The binder covers a surface of strands, neighbouring loops and a stretch of helix on a stress-response A/B barrel domain-containing protein from Gammaproteobacteria. It is an antibody Fv, numbered sequentially along each chain. All structures are predicted, and the binding outcomes are computed from them, not measured.

Target: MIKRISMWKLNDKSDAEEMKRALLSMKGQVACLLEIEVGINVSTHQSAYDVVFIGSFADDQALLEFESDEFHKGVGNTISKLRDHRVVIEYAC

Starting design: VH: EVQLVESGGGLVQPGGSLRLSCAASGYTFSYYRIHWVRQAPGKGLEWIGGIDAYDDFEIFSPKFKGRFTISADTSKNTAYLQMNSLRAEDTAVYYCARKDPDIGFAYWGQGTLVTVSS VL: DIQMTQSPSSLSASVGDRVTITCRASSSSSSSNVHWYQQKPGKAPKLLIYSTSYLQSGVPSRFSGSRSGTDFTLTISSLQPEDFATYYCQQDNKKSMTFTFGQGTKVEIK

Backbone model:
Amino acid sequence: MIKRISMWKLNDKSDAEEMKRALLSMKGQVACLLEIEVGINVSTHQSAYDVVFIGSFADDQALLEFESDEFHKGVGNTISKLRDHRVVIEYAC
Amino acid sequence: EVQLVESGGGLVQPGGSLRLSCAASGYTFSYYRIHWVRQAPGKGLEWIGGIDAYDDFEIFSPKFKGRFTISADTSKNTAYLQMNSLRAEDTAVYYCARKDPDIGFAYWGQGTLVTVSS
Amino acid sequence: DIQMTQSPSSLSASVGDRVTITCRASSSSSSSNVHWYQQKPGKAPKLLIYSTSYLQSGVPSRFSGSRSGTDFTLTISSLQPEDFATYYCQQDNKKSMTFTFGQGTKVEIK
Repeated sequence: MIKRISMWKLNDKSDAEEMKRALLSMKGQVACLLEIEVGINVSTHQSAYDVVFIGSFADDQALLEFESDEFHKGVGNTISKLRDHRVVIEYAC
Repeated sequence: EVQLVESGGGLVQPGGSLRLSCAASGYTFSYYRIHWVRQAPGKGLEWIGGIDAYDDFEIFSPKFKGRFTISADTSKNTAYLQMNSLRAEDTAVYYCARKDPDIGFAYWGQGTLVTVSS
Repeated sequence: DIQMTQSPSSLSASVGDRVTITCRASSSSSSSNVHWYQQKPGKAPKLLIYSTSYLQSGVPSRFSGSRSGTDFTLTISSLQPEDFATYYCQQDNKKSMTFTFGQGTKVEIK
């Protein structure tokens, strides 16, 4: 199993719920995405990001399928209009 | 340290084309957007557009959309400004800059001069 | 598009003077930030102030920024010899992800 964690800083911090809704819309729509969690930052820490995505995938092949999935691409386009900055980690578990 | 280095400027005829490069180093290229800003001799700063190398998402000033395109090559940590149908008023120093979250343009290259003249 | 009207276009001042530069946005929008840059001849712009009033790392505390409605102000409390430069405001539109520079203010030795 592989987990992907993505974190974003938004252009406009008031858009956090919109980003969360867009990300969660993939639940049940993207077969290779086994589990999904989306969180909005509650910290005042200087280095805190605004939104987190945590997704679970069976293996590297599932990640390749995720990258080409048309529903995910549509969500990705929406996210690109809301975000300023993104970081990512993927790890085996 | 973060560095941005523009190249590819020079003398070009009206109606010609030129591709500028912005070579980036000292950070993860796909995490930040790169923007292009120009300055005509004796004039102010003018924002052209930018690109996100992560997904090739482009943002343009309406003035430049159509004649100019922006691209990125993550294998070379380089952004490009393709300028077509060049005119005399495109004569300027062209800068690239990194957009930092919450901050704006904290890192700039030193610029490359483009001269459009017969 | 939002225009940024910067004033004055130039000013002459002496070392030690208080200098004030204003940018006016063409419309009021809470979705926009304003940043300030300093540029010396032959050099790239340098970020001074971001998001209206925050001082960039390494910038002297004599620089400050403020806002009143659609008017954004850069203040230099006591002008130093190294502050003779051209200053630009920049509107950062958080919704459209676009940027607009003011036309600049040249600060010259009196």

Each round mutates the working design, the best so far, and is compared with it. Mutations carry forward only where stated. Binder residues are introduced as heavy-chain or light-chain, and their contact partners belong to the target.

Round 1 combines heavy-chain Tyr32Gly and Asp52Pro with light-chain Ser31Lys. Tyr32 rests against His85, Asp52 forms a salt bridge with Arg83, and Ser31 grazes Asp12. Predicted binding is greatly reduced, and the complex cannot be modelled reliably. Losing the ring and the charge pair may both contribute.

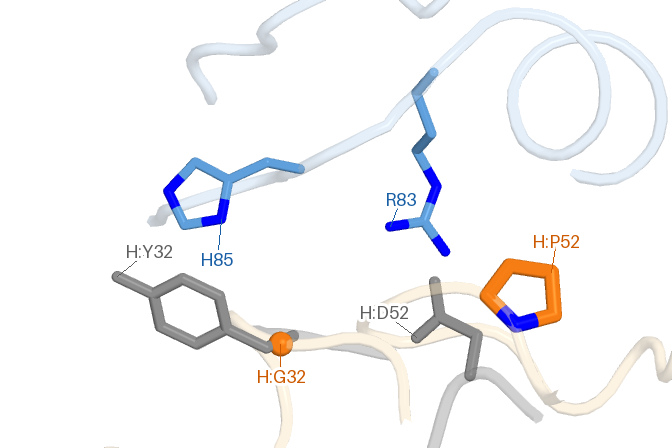
Heavy-chain Tyr32Gly and Asp52Pro are overlaid on the earlier pose near target Arg83 and His85, with old side chains gray, new ones orange and target residues blue. Each close-up shows one of several predicted models, with close polar atoms joined by dashes; some don't hold up in repeat predictions, and the text doesn't count them.

Round 2 makes heavy-chain Arg33Lys and Asp55Gln and light-chain Lys94Phe. Arg33 hydrogen-bonds to the Ser80 backbone, close to the like-charged Arg83. Asp55 bonds to Ser80 and pairs with Arg83, while Lys94 lies against Asn11 and Asp12. The variant is expected to be a stronger binder and becomes the working design.

Lys33 bonds to the backbones of both Ser80 and Arg83, and Phe94 covers the same loop residues as before. Gln55 gives up the salt bridge but reaches along the helix, touching Gly76 and Ser80 and hydrogen-bonding to Asn77 and the Lys73 backbone. Heavy-chain Tyr31 gains backbone bonds to Arg83 and Arg86, and heavy-chain Asp52 bonds to Ser80. This wider polar network plausibly explains the gain, though no mutation is isolated.

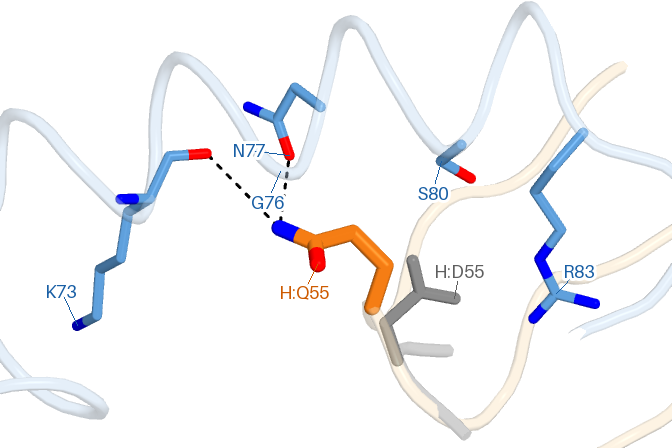
Heavy-chain Asp55Gln is shown with target Lys73, Gly76, Asn77, Ser80 and Arg83.

Round 3 introduces heavy-chain Tyr32Phe, Asp52Glu, Tyr54Phe and Asp100Gly. Tyr32 contacts His85, Asp52 engages Ser80 and Arg83, Tyr54 packs and hydrogen-bonds with Arg86, and Asp100 brushes Asp84. The modelled interaction gets much weaker, with no dependable pose. Glutamate keeps the charge at position 52 but may be too long, and the glycine could loosen its loop.

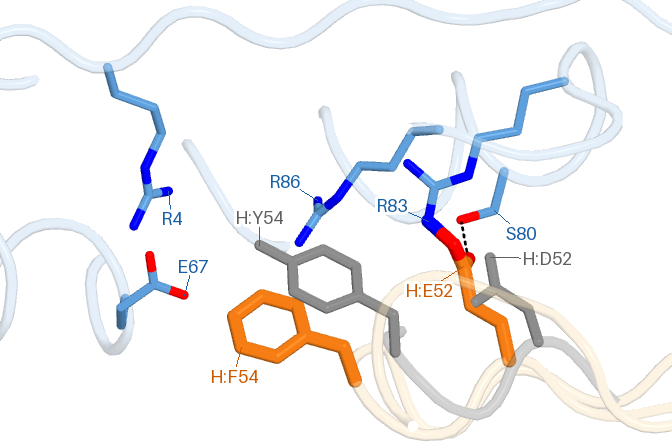
Heavy-chain Asp52Glu and Tyr54Phe appear with target Ser80, Arg83 and Arg86.

Round 4 tests heavy-chain Tyr32Trp and Tyr54Trp, at the contacts with His85 and Arg86, and light-chain Phe94Tyr, beside Asn11 and Asp12. The set is expected to hurt. Trp32 still meets His85, and Trp54 lies against Arg86 and Val88 without the hydrogen bond. Tyr94 touches only Asn11, and heavy-chain Asp102 loses its backbone bond to Asp84. The larger side chains may shift the fit.

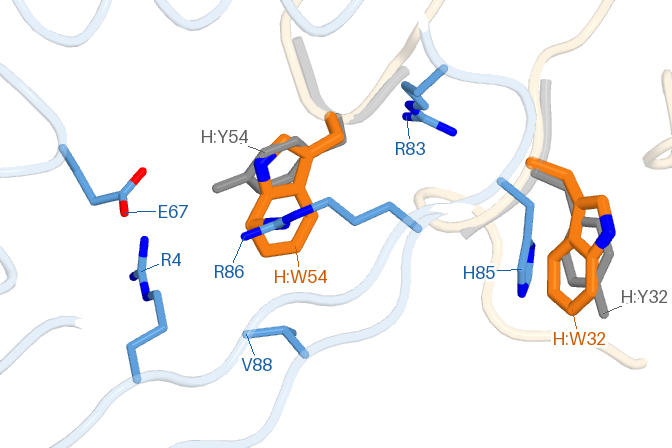
Heavy-chain Tyr54Trp and Tyr32Trp are drawn with target His85, Arg86 and Val88.

Round 5 brings heavy-chain Tyr31Ser, Lys33Arg and Tyr54Phe together with light-chain Phe94Leu. Tyr31 bonds and packs along the target from Arg83 to Val88, Lys33 holds the Ser80 and Arg83 backbones, Tyr54 bonds to Arg86, and Phe94 covers Asn11 and Asp12. A far weaker binder is expected.

Ser31 keeps bonds to His85 and Arg86 but loses the ring's packing, and Phe54 loses its hydrogen bond. Arg33 retains the backbone bonds, with its charge near Arg83, and Leu94 keeps its contacts. Heavy-chain Asp52 and Gln55 also lose bonds to the helix, suggesting a general loosening.

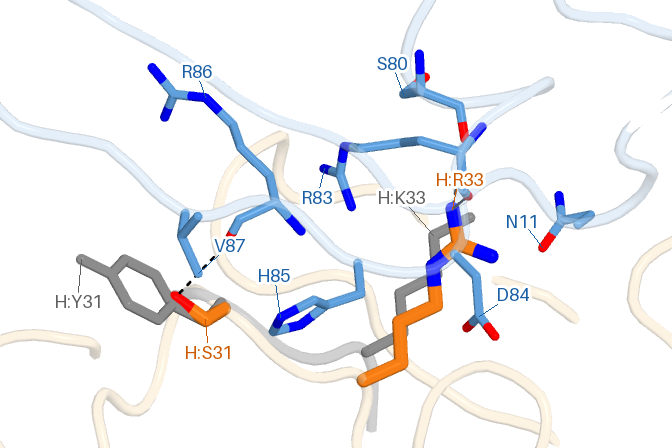
Heavy-chain Tyr31Ser and Lys33Arg are shown beside target Ser80 and Arg83 through Val87.

In round 6, heavy-chain Tyr32Arg, Lys33Leu and Pro101Thr replace the ring on His85, the amine bonded to Ser80 and Arg83, and the proline against Lys9 and His85. Predicted binding is sharply reduced, and the binder's placement is uncertain. Leucine cannot supply lysine's hydrogen bonds, and arginine may be unwelcome on this basic patch.

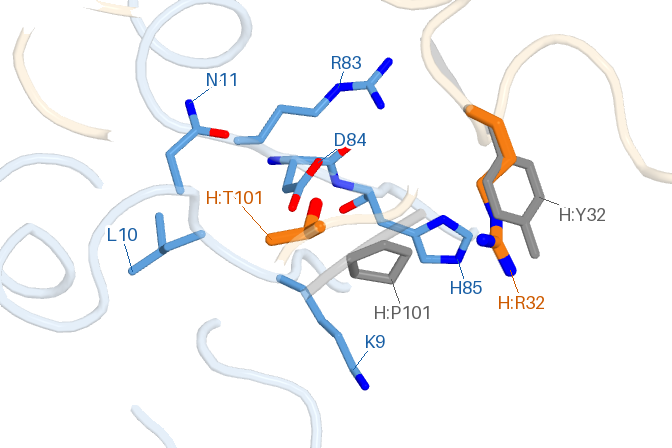
Heavy-chain Pro101Thr and Tyr32Arg are superposed on the earlier pose near target Lys9, Asp84 and His85.

Round 7 makes heavy-chain Tyr31Leu, Tyr32Thr, Phe57His and Pro101Leu. Tyr31 lies along Arg86 and Val87, Tyr32 and Pro101 share His85, and Phe57 covers Asn77, Ser80 and Lys81. These mutations are expected to hurt badly, and no reliable complex emerges. Reshaping so much of the surface facing the strand is a possible cause.

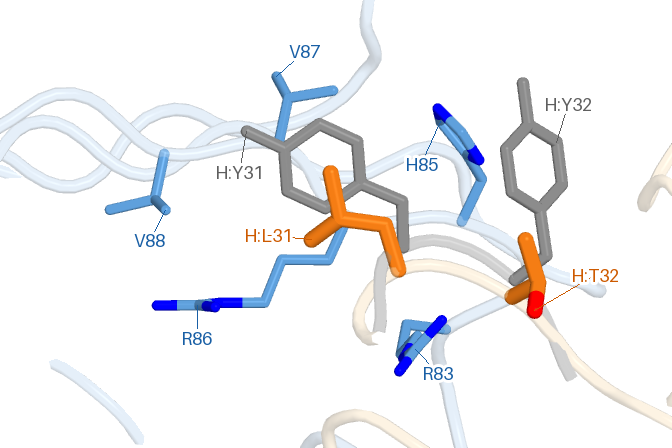
Heavy-chain Tyr31Leu and Tyr32Thr are placed on the earlier pose beside target His85 through Val88.

Round 8 pairs heavy-chain Phe57Leu, at the contact with Asn77, Ser80 and Lys81, with light-chain Val34Phe and Tyr54Asn, neither of which consistently touches the target. Predicted binding is improved, and all three carry forward. Leu57 keeps Asn77 and Lys81 but leaves Ser80, while heavy-chain Tyr31 adds packing on Val88. The light-chain positions stay out of contact, so they could act indirectly; the contacts do not clearly explain the gain.

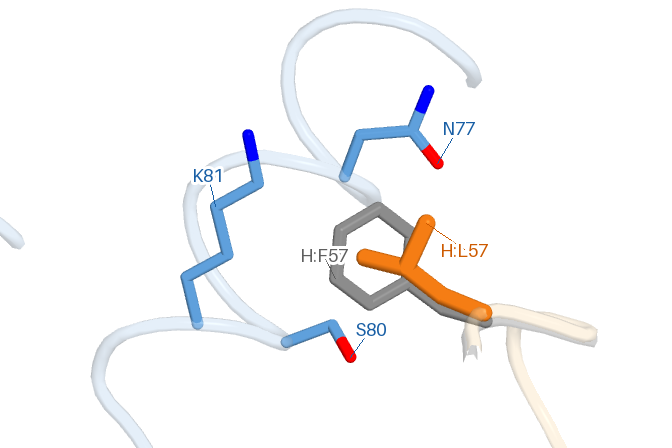
Heavy-chain Phe57Leu is shown with target Asn77, Ser80 and Lys81.

Round 9 tries heavy-chain Asp52Ser, Tyr54Trp and Leu57Tyr with light-chain Phe94Tyr. The outgoing residues respectively engage Ser80 and Arg83, Arg86, Asn77 and Lys81, and Asn11 and Asp12. The modelled interaction becomes far weaker. Ser52 offers Arg83 only a hydrogen bond, Trp54 merely packs on Arg86, Tyr57 keeps just Lys81, and Tyr94 just Asp12. Heavy-chain Tyr31 and Lys33 also lose contacts around Arg83, suggesting that the salt bridge helps organize its neighbours.

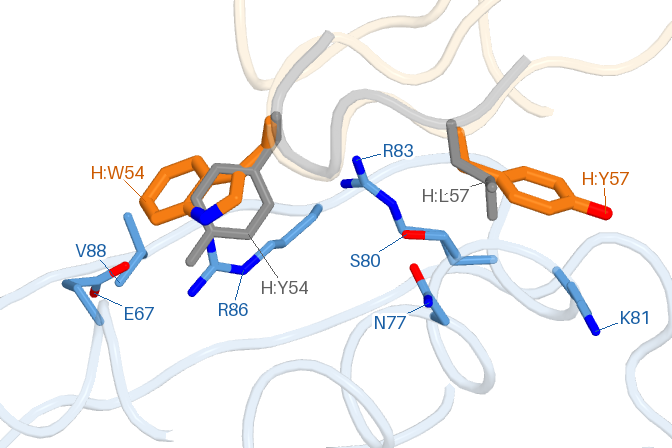
Heavy-chain Tyr54Trp and Leu57Tyr appear with target Asn77, Lys81 and Arg86.

Round 10 introduces heavy-chain Asp52Ile, Tyr54Phe and Asp100Ile, altering the partner of Ser80 and Arg83, the hydroxyl near Arg86, and a marginal contact with Asp84. The variant is expected to bind much more weakly and has no trustworthy pose. Isoleucine at position 52 would leave Arg83 without its countercharge.

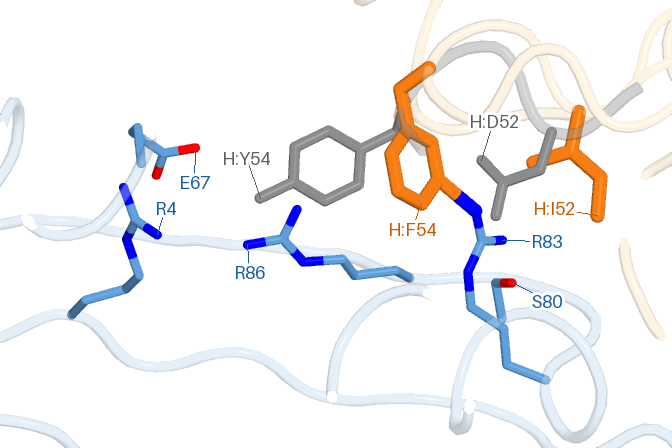
Heavy-chain Tyr54Phe and Asp52Ile are drawn with target Ser80, Arg83 and Arg86.

Round 11 combines heavy-chain Tyr32Ser, Leu57Trp, Asp100Asn and Pro101Ile. Tyr32 meets His85, Leu57 meets Asn77 and Lys81, Asp100 skims Asp84, and Pro101 meets Lys9 and His85. Predicted binding is greatly reduced, leaving the pose unresolved. Again both rings against His85 are replaced, which may matter.

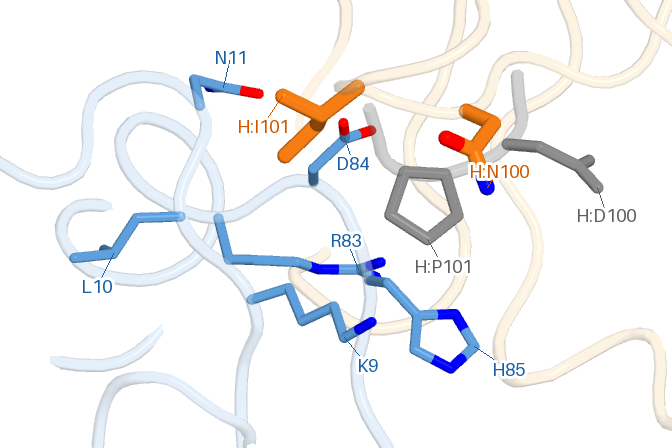
Heavy-chain Pro101Ile and Asp100Asn are overlaid on the earlier pose near target Lys9, Asp84 and His85.

Round 12 makes heavy-chain Ser30Phe, Tyr31Phe and Lys33Arg. Ser30 lightly touches Arg83, Tyr31 follows the strand and bonds to the Val88 backbone, and Lys33 bonds to Ser80 and Arg83. A much weaker binder is expected, with no convincing docked structure. Phe31 lacks the hydroxyl that probably reaches Val88, and the bulkier neighbours may crowd Arg83.

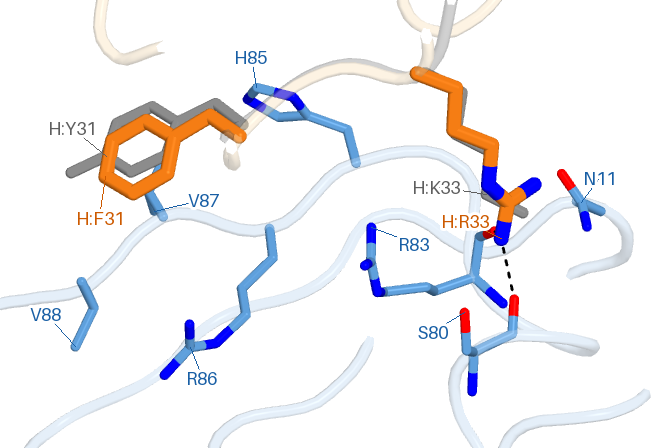
Heavy-chain Tyr31Phe and Lys33Arg are shown with target Ser80, Arg83, Arg86 and Val88.

Round 13 tests heavy-chain Gln55Thr and Asp102Trp with light-chain Phe94Asn. Gln55 spans the helix from Lys73 to Ser80, Asp102 pairs with Lys13, and Phe94 covers Asn11 and Asp12. The modelled interaction gets much weaker. Thr55 reaches only Ser80, and Asn94 only Asn11. Trp102 packs against Lys9, Lys13 and Asp50 and bonds to Leu10 and Asp84, but these contacts apparently cannot offset the lost charge pair and reduced coverage.

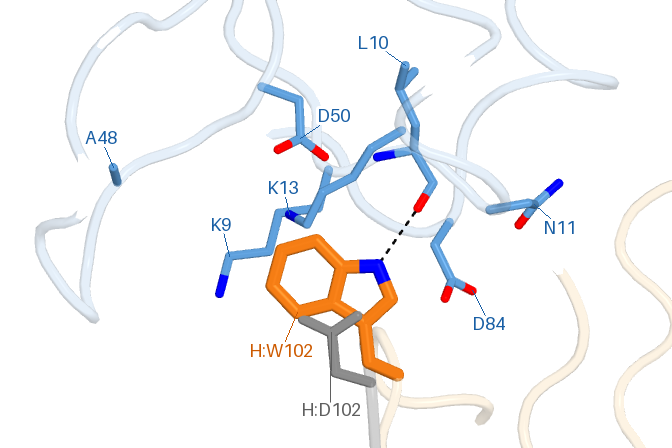
Heavy-chain Asp102Trp appears with target Lys9, Leu10, Lys13, Asp50 and Asp84.

Round 14 makes heavy-chain Leu57Phe and Ile103Thr and light-chain Asn33Ser and Met97Leu. Leu57 touches Asn77 and Lys81, Met97 touches Asn11, and the other two have no persistent partner. The combination is expected to help and becomes the working design.

Phe57 regains Ser80, and Leu97 packs against Lys81. Thr103 and Ser33 remain out of contact, yet heavy-chain Asp102 gains a salt bridge to Lys9 and light-chain Ser31 bonds to Asp12. These gains may outweigh some packing lost at Val88 and Asp84. Since position 57 changes in opposite directions here and in round 8, neither residue is shown to be superior.

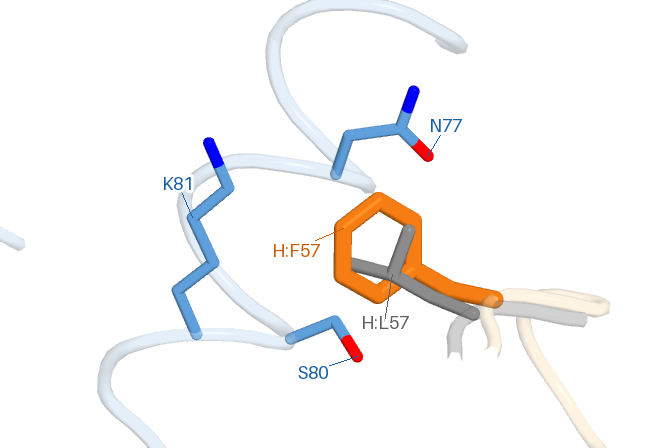
Heavy-chain Leu57Phe is drawn with target Asn77, Ser80 and Lys81.

Round 15 introduces heavy-chain Tyr31Glu and Phe57Lys and light-chain Ser31Asn, at the contacts with the Arg86 strand, the helix and Asp12, respectively. Predicted binding is strongly reduced. Glu31 still lies along Arg86 and Val87 but loses the bonds to His85 and Val88. Lys57 touches only Ser80, perhaps repelled by Lys81, and Asn31 loses Asp12. A new salt bridge from light-chain Lys95 to Asp12 seems insufficient compensation.

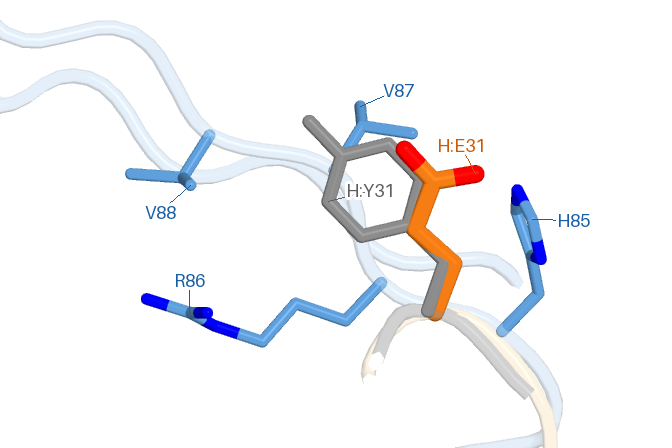
Heavy-chain Tyr31Glu is shown beside target His85 through Val88.

In round 16, heavy-chain Tyr32Asp, Lys33Tyr and Asp100Glu alter the packing on His85, the bonds to Ser80 and Arg83, and a glancing contact with Asp84. They are expected to hurt severely, and the pose is indeterminate. Aspartate offers little packing surface, and tyrosine may not fit where the slender lysine does.

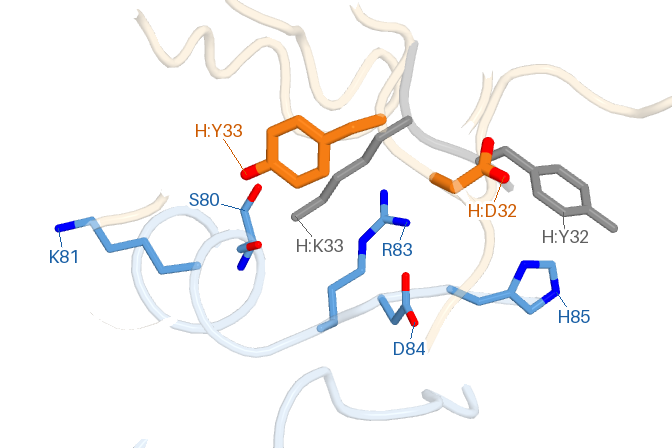
Heavy-chain Lys33Tyr and Tyr32Asp are superposed on the earlier pose near target Ser80, Arg83 and His85.

Round 17 combines heavy-chain Tyr31Trp and Tyr32Val, which face His85 through Val88, with light-chain Phe94Gly, which faces Asn11 and Asp12. The modelled interaction is far weaker, without a reliable placement. Valine and glycine remove packing surface, and tryptophan may not reproduce tyrosine's fit.

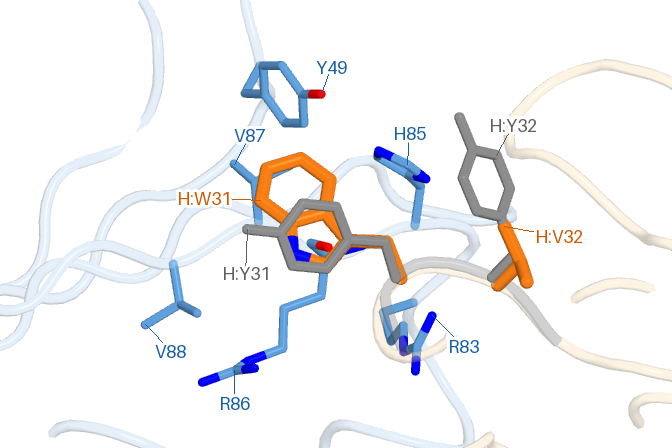
Heavy-chain Tyr31Trp and Tyr32Val are placed on the earlier pose beside target His85 through Val88.

Round 18 makes heavy-chain Tyr54Gly, Asp100Asn and Asp102Glu. Tyr54 bonds to Arg4 and Arg86, Asp100 grazes Asp84, and Asp102 pairs with Lys9 and Lys13. Predicted binding is essentially unchanged, so the working design stays. Gly54 loses contact and Asn100 remains marginal. Glu102 keeps both salt bridges and packs against Lys9, though near the like-charged Asp50. Tyr54 therefore seems dispensable here, unless the other mutations compensate.

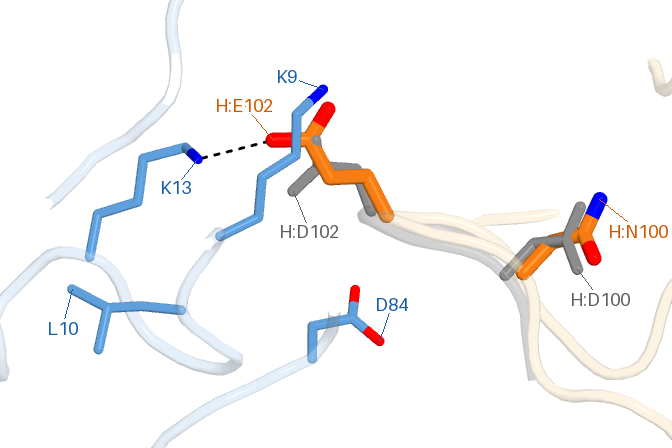
Heavy-chain Asp102Glu and Asp100Asn appear with target Lys9, Lys13 and Asp84.

The best design is that of round 14, expected to be a far stronger binder than the start, with a confidently modelled interface. It carries heavy-chain Arg33Lys, Asp55Gln and Ile103Thr and light-chain Asn33Ser, Val34Phe, Tyr54Asn, Lys94Phe and Met97Leu.

Final design: VH: EVQLVESGGGLVQPGGSLRLSCAASGYTFSYYKIHWVRQAPGKGLEWIGGIDAYQDFEIFSPKFKGRFTISADTSKNTAYLQMNSLRAEDTAVYYCARKDPDTGFAYWGQGTLVTVSS VL: DIQMTQSPSSLSASVGDRVTITCRASSSSSSSSFHWYQQKPGKAPKLLIYSTSNLQSGVPSRFSGSRSGTDFTLTISSLQPEDFATYYCQQDNFKSLTFTFGQGTKVEIK

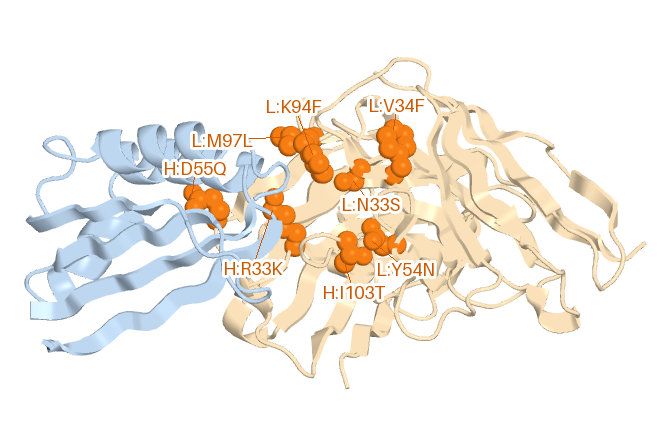
The final complex is shown with the target pale blue, the binder pale orange and side chains differing from the start as orange spheres.

Because mutations come in groups, the preferences at individual positions are inferences. Along target Arg83 to Val88, the predictions favor heavy-chain Tyr31 for packing and hydrogen bonding, with heavy-chain Tyr32 and Pro101 against His85. Around target Ser80 and Arg83, they favor a short acid at heavy-chain 52 and lysine at heavy-chain 33. The helix suits a long, neutral amide at heavy-chain 55 and phenylalanine or leucine at heavy-chain 57.

Target Lys9 and Lys13 suit either acid at heavy-chain 102, and heavy-chain Lys99 complements target Asp84. Light-chain Phe94, Ser31 and Lys95 cover the target loop from Asn11 to Asp15. Heavy-chain 54 and 100 appear more tolerant. The predictions disfavor sets that replace heavy-chain Tyr31, Tyr32, Asp52 or Pro101, even conservatively, or that trade a charge pair for hydrophobic bulk.